The target was UPF0235 protein CU100_00970 from Phyllobacterium: MALWFREELDGIILFVRLTPRSAKDAIKGIKAAESGRYHLQVRVRAVPEDGKANLALVRLLSKWLDVAVRDMTIVSGATSRLKHIKISGDAEELALKLAALAPPET

The starting nanobody, numbered sequentially along its chain, was: QVQLQESGGGLVQAGGSLRLSCAASGSTSSIWLMGWYRQAPGKEREFVAAITRSGRTRYADSVKGRFTISRDNAKNTVYLQMNSLKPEDTAVYYCAVGTGNSRRFSYWGQGTQVTVSS

Predicted structure:
Amino acid sequence: MALWFREELDGIILFVRLTPRSAKDAIKGIKAAESGRYHLQVRVRAVPEDGKANLALVRLLSKWLDVAVRDMTIVSGATSRLKHIKISGDAEELALKLAALAPPET
Amino acid sequence: QVQLQESGGGLVQAGGSLRLSCAASGSTSSIWLMGWYRQAPGKEREFVAAITRSGRTRYADSVKGRFTISRDNAKNTVYLQMNSLKPEDTAVYYCAVGTGNSRRFSYWGQGTQVTVSS
């Protein structure tokens, strides 16, 4: 239950908790939710209206992972803070990027 | 639980080479990811290199072309060949492993000192 993403044949599914209306765009770390599922904590300045926060989220992740925006799709939670994001590409390469970029667990 | 033991650190002149080793023991069947971080005095621990069970590798930009990571899956051991060493490579080097359960580095060695003199 410590997974914050899972692999698929053609990419990965990333689990995100988005906080809109923040002071700045930031990736804050990985935390367990009440359900026990882990989510990457992401903050964006954008308001949660008309898809603005979702667009800011995808742009921030694109820069963080060095992955094109067109390769990212919110597949669950478009109107929720808890989101699943499909990132298309080589699943093992993406998993390695995520593991290397994320703060180590402690 | 996984226990890690680093070896191979030491003092070397700039331009020289060292090979670090790290053996994992304990619950090793779940190990997916092995790698190396380093920490110089007064700095944050930084990523150096990682290798997956299938052999896929990733390196920090500062070490590409000079460092090579490899692993022996049968021995649960990861290696870091460090060539063309520079004084700025001076740090404590930490072995790290990650399991498939968490998909991030979760277990750490105690570290081995590498000192590169000019």

Every structure and binding effect described here was predicted by computation rather than measured.

The first step replaced T with L at position 52, in the binder's CDR2. The threonine had hydrogen-bonded to target E92 and lain against E92 and L96. The replacement was predicted to improve binding and became the baseline. Leucine lost the hydrogen bond but kept both neighbours, and binder L33 now met target A99. This face of the target helix probably rewarded nonpolar surface more than a hydroxyl group.

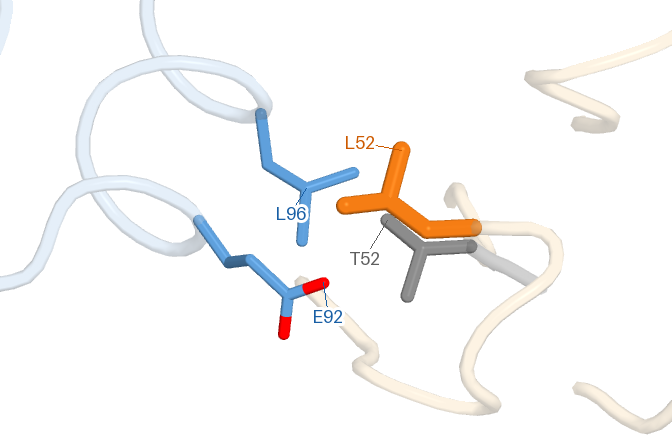
T to L at position 52, with the old side chain gray, the new one orange, and target E92 and L96 blue. Each close-up shows one of several predicted models, with close polar atoms joined by dashes; the description keeps to bonds found in a majority of the models.

Next came R to Y at position 103, in CDR3. The arginine had touched target L3 and F5, made a backbone hydrogen bond to W4 and formed a salt bridge with E7. This was expected to hurt and was not kept. Tyrosine hydrogen-bonded to target E7 and touched F5 and A95, but left L3 and W4. A neutral hydroxyl may have been a poor substitute for the charge pair.

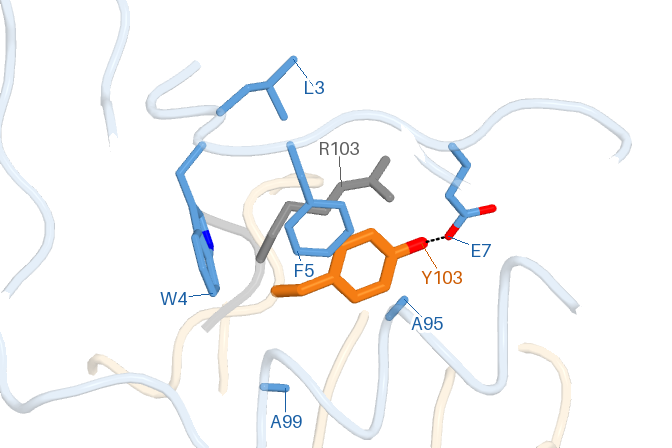
R to Y at position 103, beside target L3, W4, F5 and E7.

R to Y at position 103 was then combined with N to D at position 101, whose backbone had bonded to that of target L3. The pair was predicted to weaken binding, so the baseline stood. Binder D101 touched target M1 instead, and the tyrosine again lacked the L3 and W4 contacts. The loop apparently remained less well anchored.

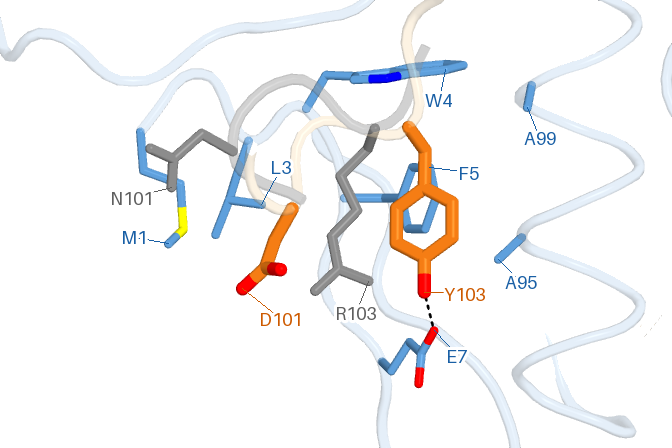
N to D at position 101 and R to Y at position 103, near target M1, L3, F5 and E7.

The following step paired R to V at position 56 with S to L at position 106. The CDR2 arginine had formed salt bridges with target D90 and E93 and touched E92 and L96, while the CDR3 serine had only grazed target E105. Predicted binding weakened, and both were discarded. Valine retained only target E92 and E93, and leucine found no lasting partner. The lost salt bridges were a plausible cause, though neither replacement was isolated.

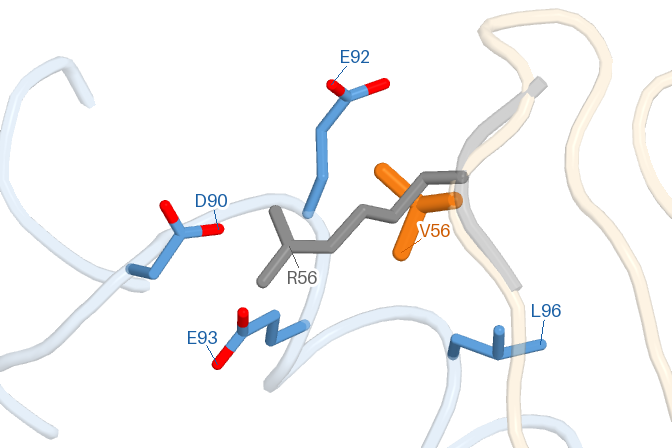
R to V at position 56, with target D90, E92, E93 and L96.

S to A at position 102 altered a CDR3 residue that made a backbone hydrogen bond to target W4. Binding was predicted to stay about the same, and the baseline was retained. Alanine made the same bond, suggesting that the serine hydroxyl contributed little.

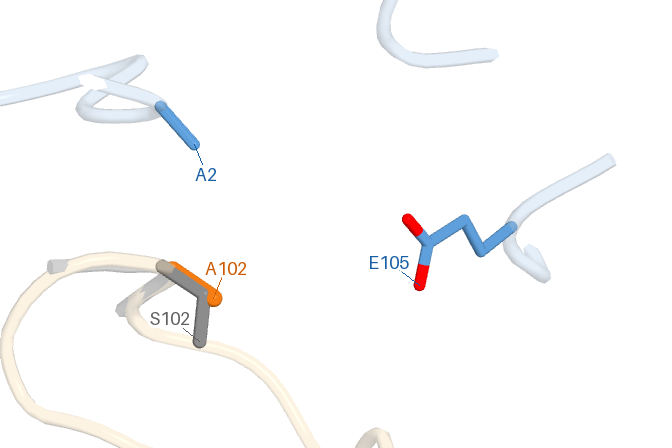
S to A at position 102, near target A2 and E105.

R to I at position 56 removed the partner of target D90 and E93, this time alone. It was predicted to impair binding severely and was dropped. No reliable pose emerged, so contacts could not explain the result, although a branched, uncharged side chain plausibly suited this acidic patch poorly.

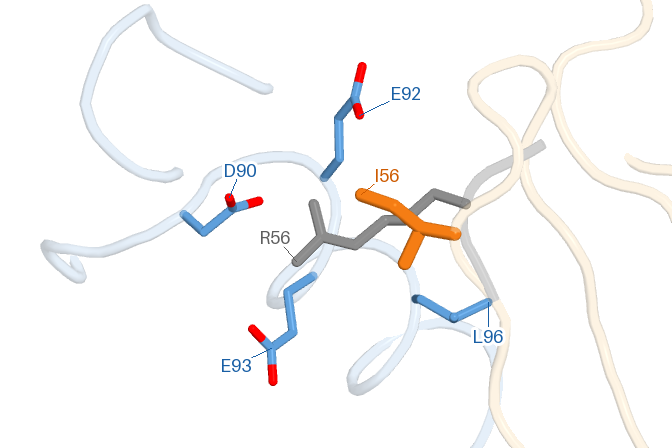
R to I at position 56, with target D90, E92, E93 and L96.

In CDR3, R to G at position 104 replaced a residue that had rested on target I30 and E105 and hydrogen-bonded to the P103 backbone. The step was expected to hurt, and arginine stayed. Glycine merely brushed target A2, and neighbouring backbone bonds rearranged. Lost reach and added flexibility may both have unsettled the loop.

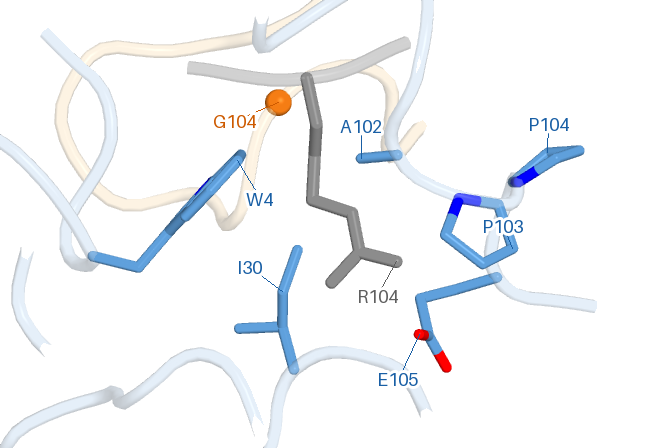
R to G at position 104, beside target I30, P103 and E105.

W to V at position 32, in CDR1, came together with S to R at position 102. The tryptophan had touched target A95, and the serine had bonded to target W4. Much weaker binding was predicted, and neither was kept. Valine had no stable contact. The new arginine formed a salt bridge with target E105, but binder R103 lost target L3 and W4. Either the smaller CDR1 residue or the disturbed CDR3 could have been responsible.

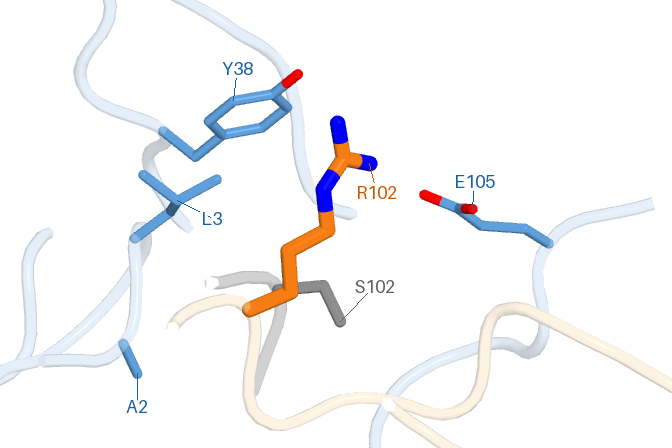
S to R at position 102, with target A2, L3, Y38 and E105.

Another step joined S to G at position 102 with R to S at position 104, changing the residues that held target W4 and target I30, P103 and E105, respectively. It was predicted to impair binding and was set aside. The pose shifted, leaving glycine in faint contact with target R6 and serine with target L3, W4 and R37. This again suggested an anchoring role for binder R104.

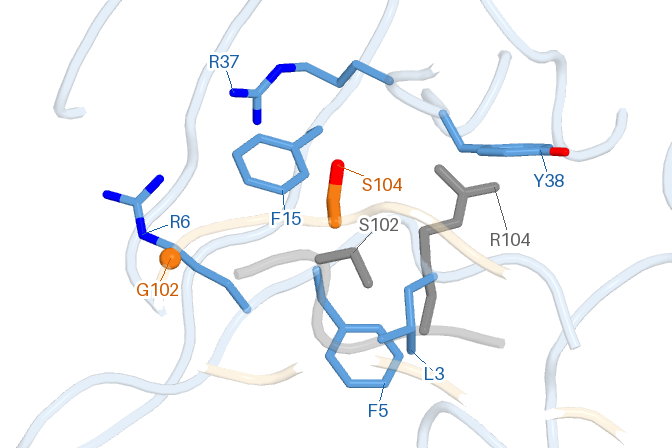
S to G at position 102 and R to S at position 104, with the old binder overlaid on the new pose near target L3, R6 and R37.

In CDR2, R to K at position 56 accompanied R to L at position 58. Binder R56 had paired with target D90 and E93, whereas R58 had lain on target L96 and K97, close to the latter's positive charge. Together they were predicted to strengthen binding and entered the baseline. Lysine touched target E92, E93 and L96 without salt bridges, and leucine kept L96 and K97. Binder W32, F47 and F105 gained target A99, L101 and A100, respectively. Relief of charge repulsion was a likely contributor, though the replacements were not separated.

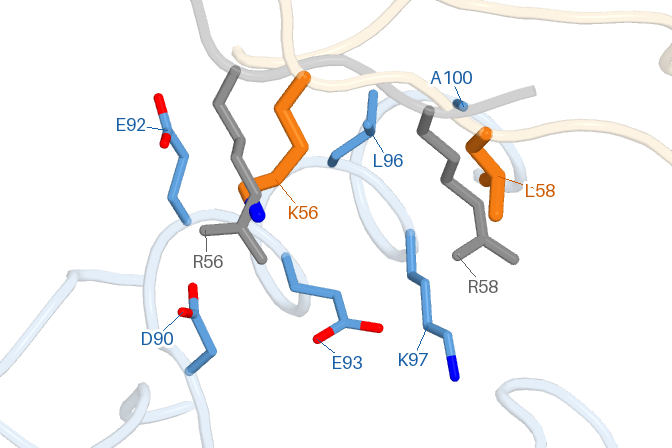
R to K at position 56 and R to L at position 58, along target D90, E92, E93, L96 and K97.

L to T at position 52 and L to R at position 58 then restored two starting residues, where the leucines had covered target E92, L96 and K97. This was expected to hurt greatly, so both leucines remained. The hydrogen bond to target E92 returned, as did the like charge beside K97, while binder L33, F47 and K56 lost nonpolar contacts. The helix appeared to prefer hydrophobic partners here.

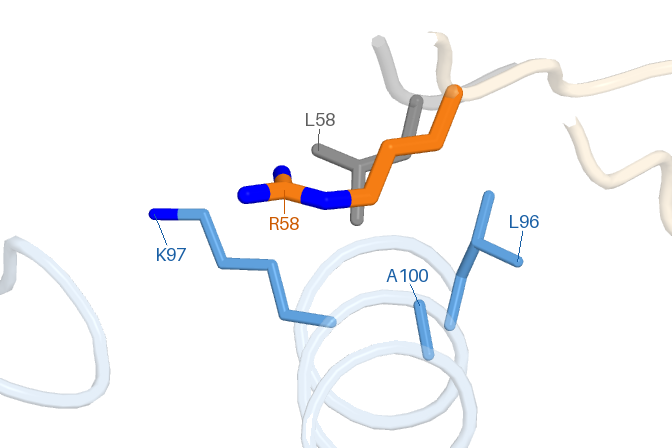
L to R at position 58, facing target L96, K97 and A100.

R to Y at position 103 was tried on the updated baseline, where arginine touched target L3 and F5 and bonded to W4. The prediction was for greatly weakened binding, and the baseline held. In a shifted pose, tyrosine hydrogen-bonded to target E7 and lay on A2, F5, A95 and A99. Binder W32 and L33 lost their helix contacts, perhaps displaced by the ring.

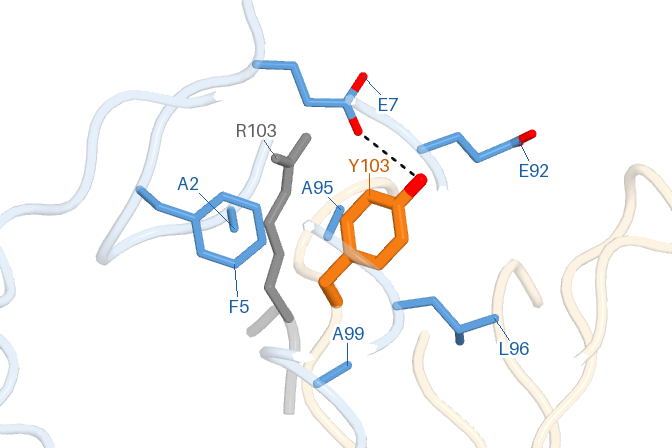
R to Y at position 103, among target A2, F5, E7, A95 and A99.

The next step combined R to N at position 103 with F to Y at position 105. The arginine had engaged target L3, W4 and F5, while the phenylalanine had touched target A100 and shared a backbone bond with E105. The pair was predicted to impair binding sharply and was rejected. Asparagine kept the arginine's partners and added hydrogen bonds, while tyrosine kept only target A100. Binder W32, K56 and S102 also lost contacts, which may have outweighed the new bonds.

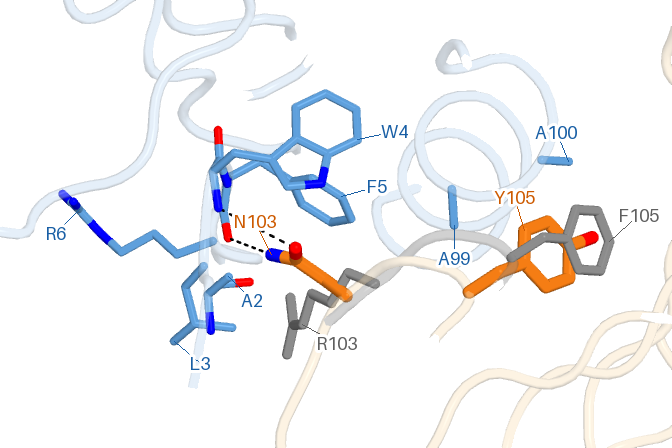
R to N at position 103 and F to Y at position 105, with target L3, W4, F5 and A100.

G to R at position 100 was then paired with R to Y at position 103. The CDR3 glycine had scarcely reached target M1 and L3, and the arginine had held target L3, W4 and F5. This combination was expected to help and became the baseline. Binder R100 formed a salt bridge with target E7, while Y103 hydrogen-bonded to E7 and preserved the L3, W4 and F5 contacts. Framework Y37 also gained target A102 and P104. Since tyrosine alone had fared badly on the same baseline, R100 evidently made the difference, perhaps by supplying the positive charge removed from position 103.

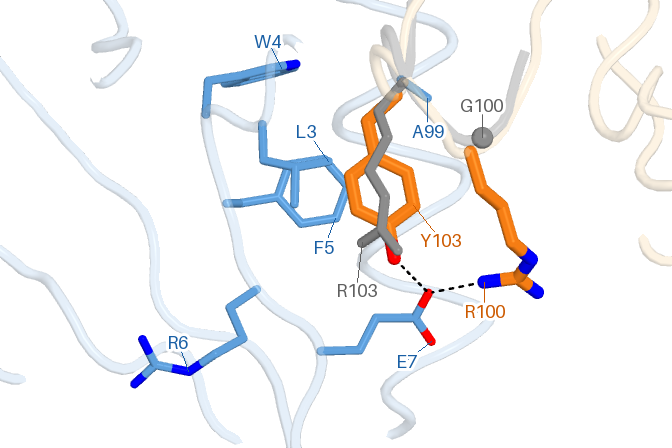
G to R at position 100 and R to Y at position 103, beside target L3, W4, F5 and E7.

R to W at position 104 exchanged the residue contacting target I30, P103 and E105. A large loss of binding was predicted, and arginine was retained. Tryptophan touched target W4, I30, Y38 and E105 but lacked the bond to the P103 backbone, and framework Y37 and F47 lost contacts. Bulk apparently could not stand in for a flexible, charged hydrogen-bond donor.

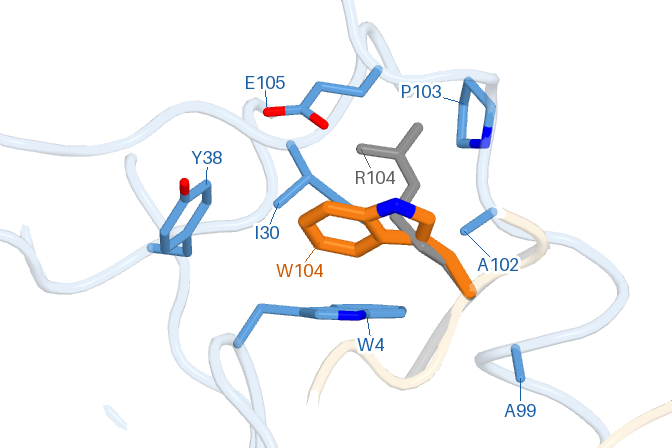
R to W at position 104, among target W4, I30, Y38 and E105.

L to F at position 58 came with Y to I at position 103. The leucine had lain on target L96 and K97, and the tyrosine had engaged target L3, W4, F5 and E7. The step was expected to hurt severely and was not adopted. Without a dependable pose, the loss could not be traced to particular contacts or to either replacement.

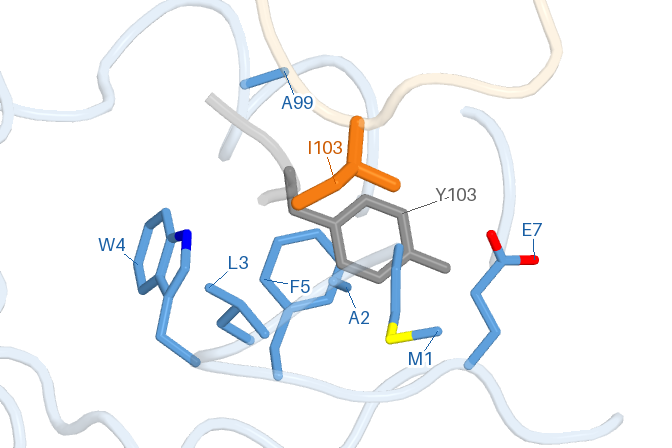
Y to I at position 103, with target L3, W4, F5 and E7.

R to I at position 104 again changed the partner of target I30, P103 and E105. It was predicted to weaken binding greatly, leaving the baseline unchanged. Isoleucine touched only target W4, and binder W32 lost target A95 and A99. Like the other residues tried here, it probably lacked the needed combination of length and charge.

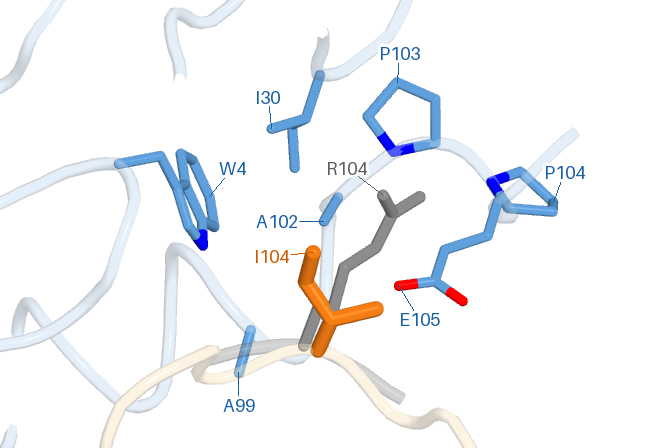
R to I at position 104, near target W4, I30, P103 and E105.

The best design carried L52, K56, L58, R100 and Y103. It had a confidently modelled interface and was predicted to bind far better than the starting nanobody: QVQLQESGGGLVQAGGSLRLSCAASGSTSSIWLMGWYRQAPGKEREFVAAILRSGKTLYADSVKGRFTISRDNAKNTVYLQMNSLKPEDTAVYYCAVGTRNSYRFSYWGQGTQVTVSS

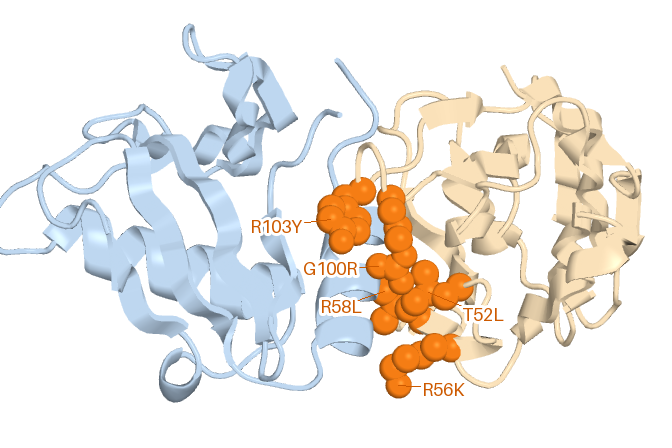
The whole final complex, with the target pale blue, the binder pale orange and side chains differing from the start as orange spheres.

Overall, the predictions favored nonpolar cover along the target helix from E92 to L101, supplied by binder W32, L33, F47, L52, L58 and F105. Beside the helix's acidic end, they favored a long, positive side chain at binder position 56 over a branched, hydrophobic one. In CDR3, they favored backbone bonding to target W4, a positive residue near target E7, and arginine at position 104 against target I30, P103 and E105. Tyrosine at position 103 was favored only alongside binder R100. The predictions argued against placing positive charge beside target K97, giving up binder R104, or gaining local contacts at the expense of those elsewhere in the interface.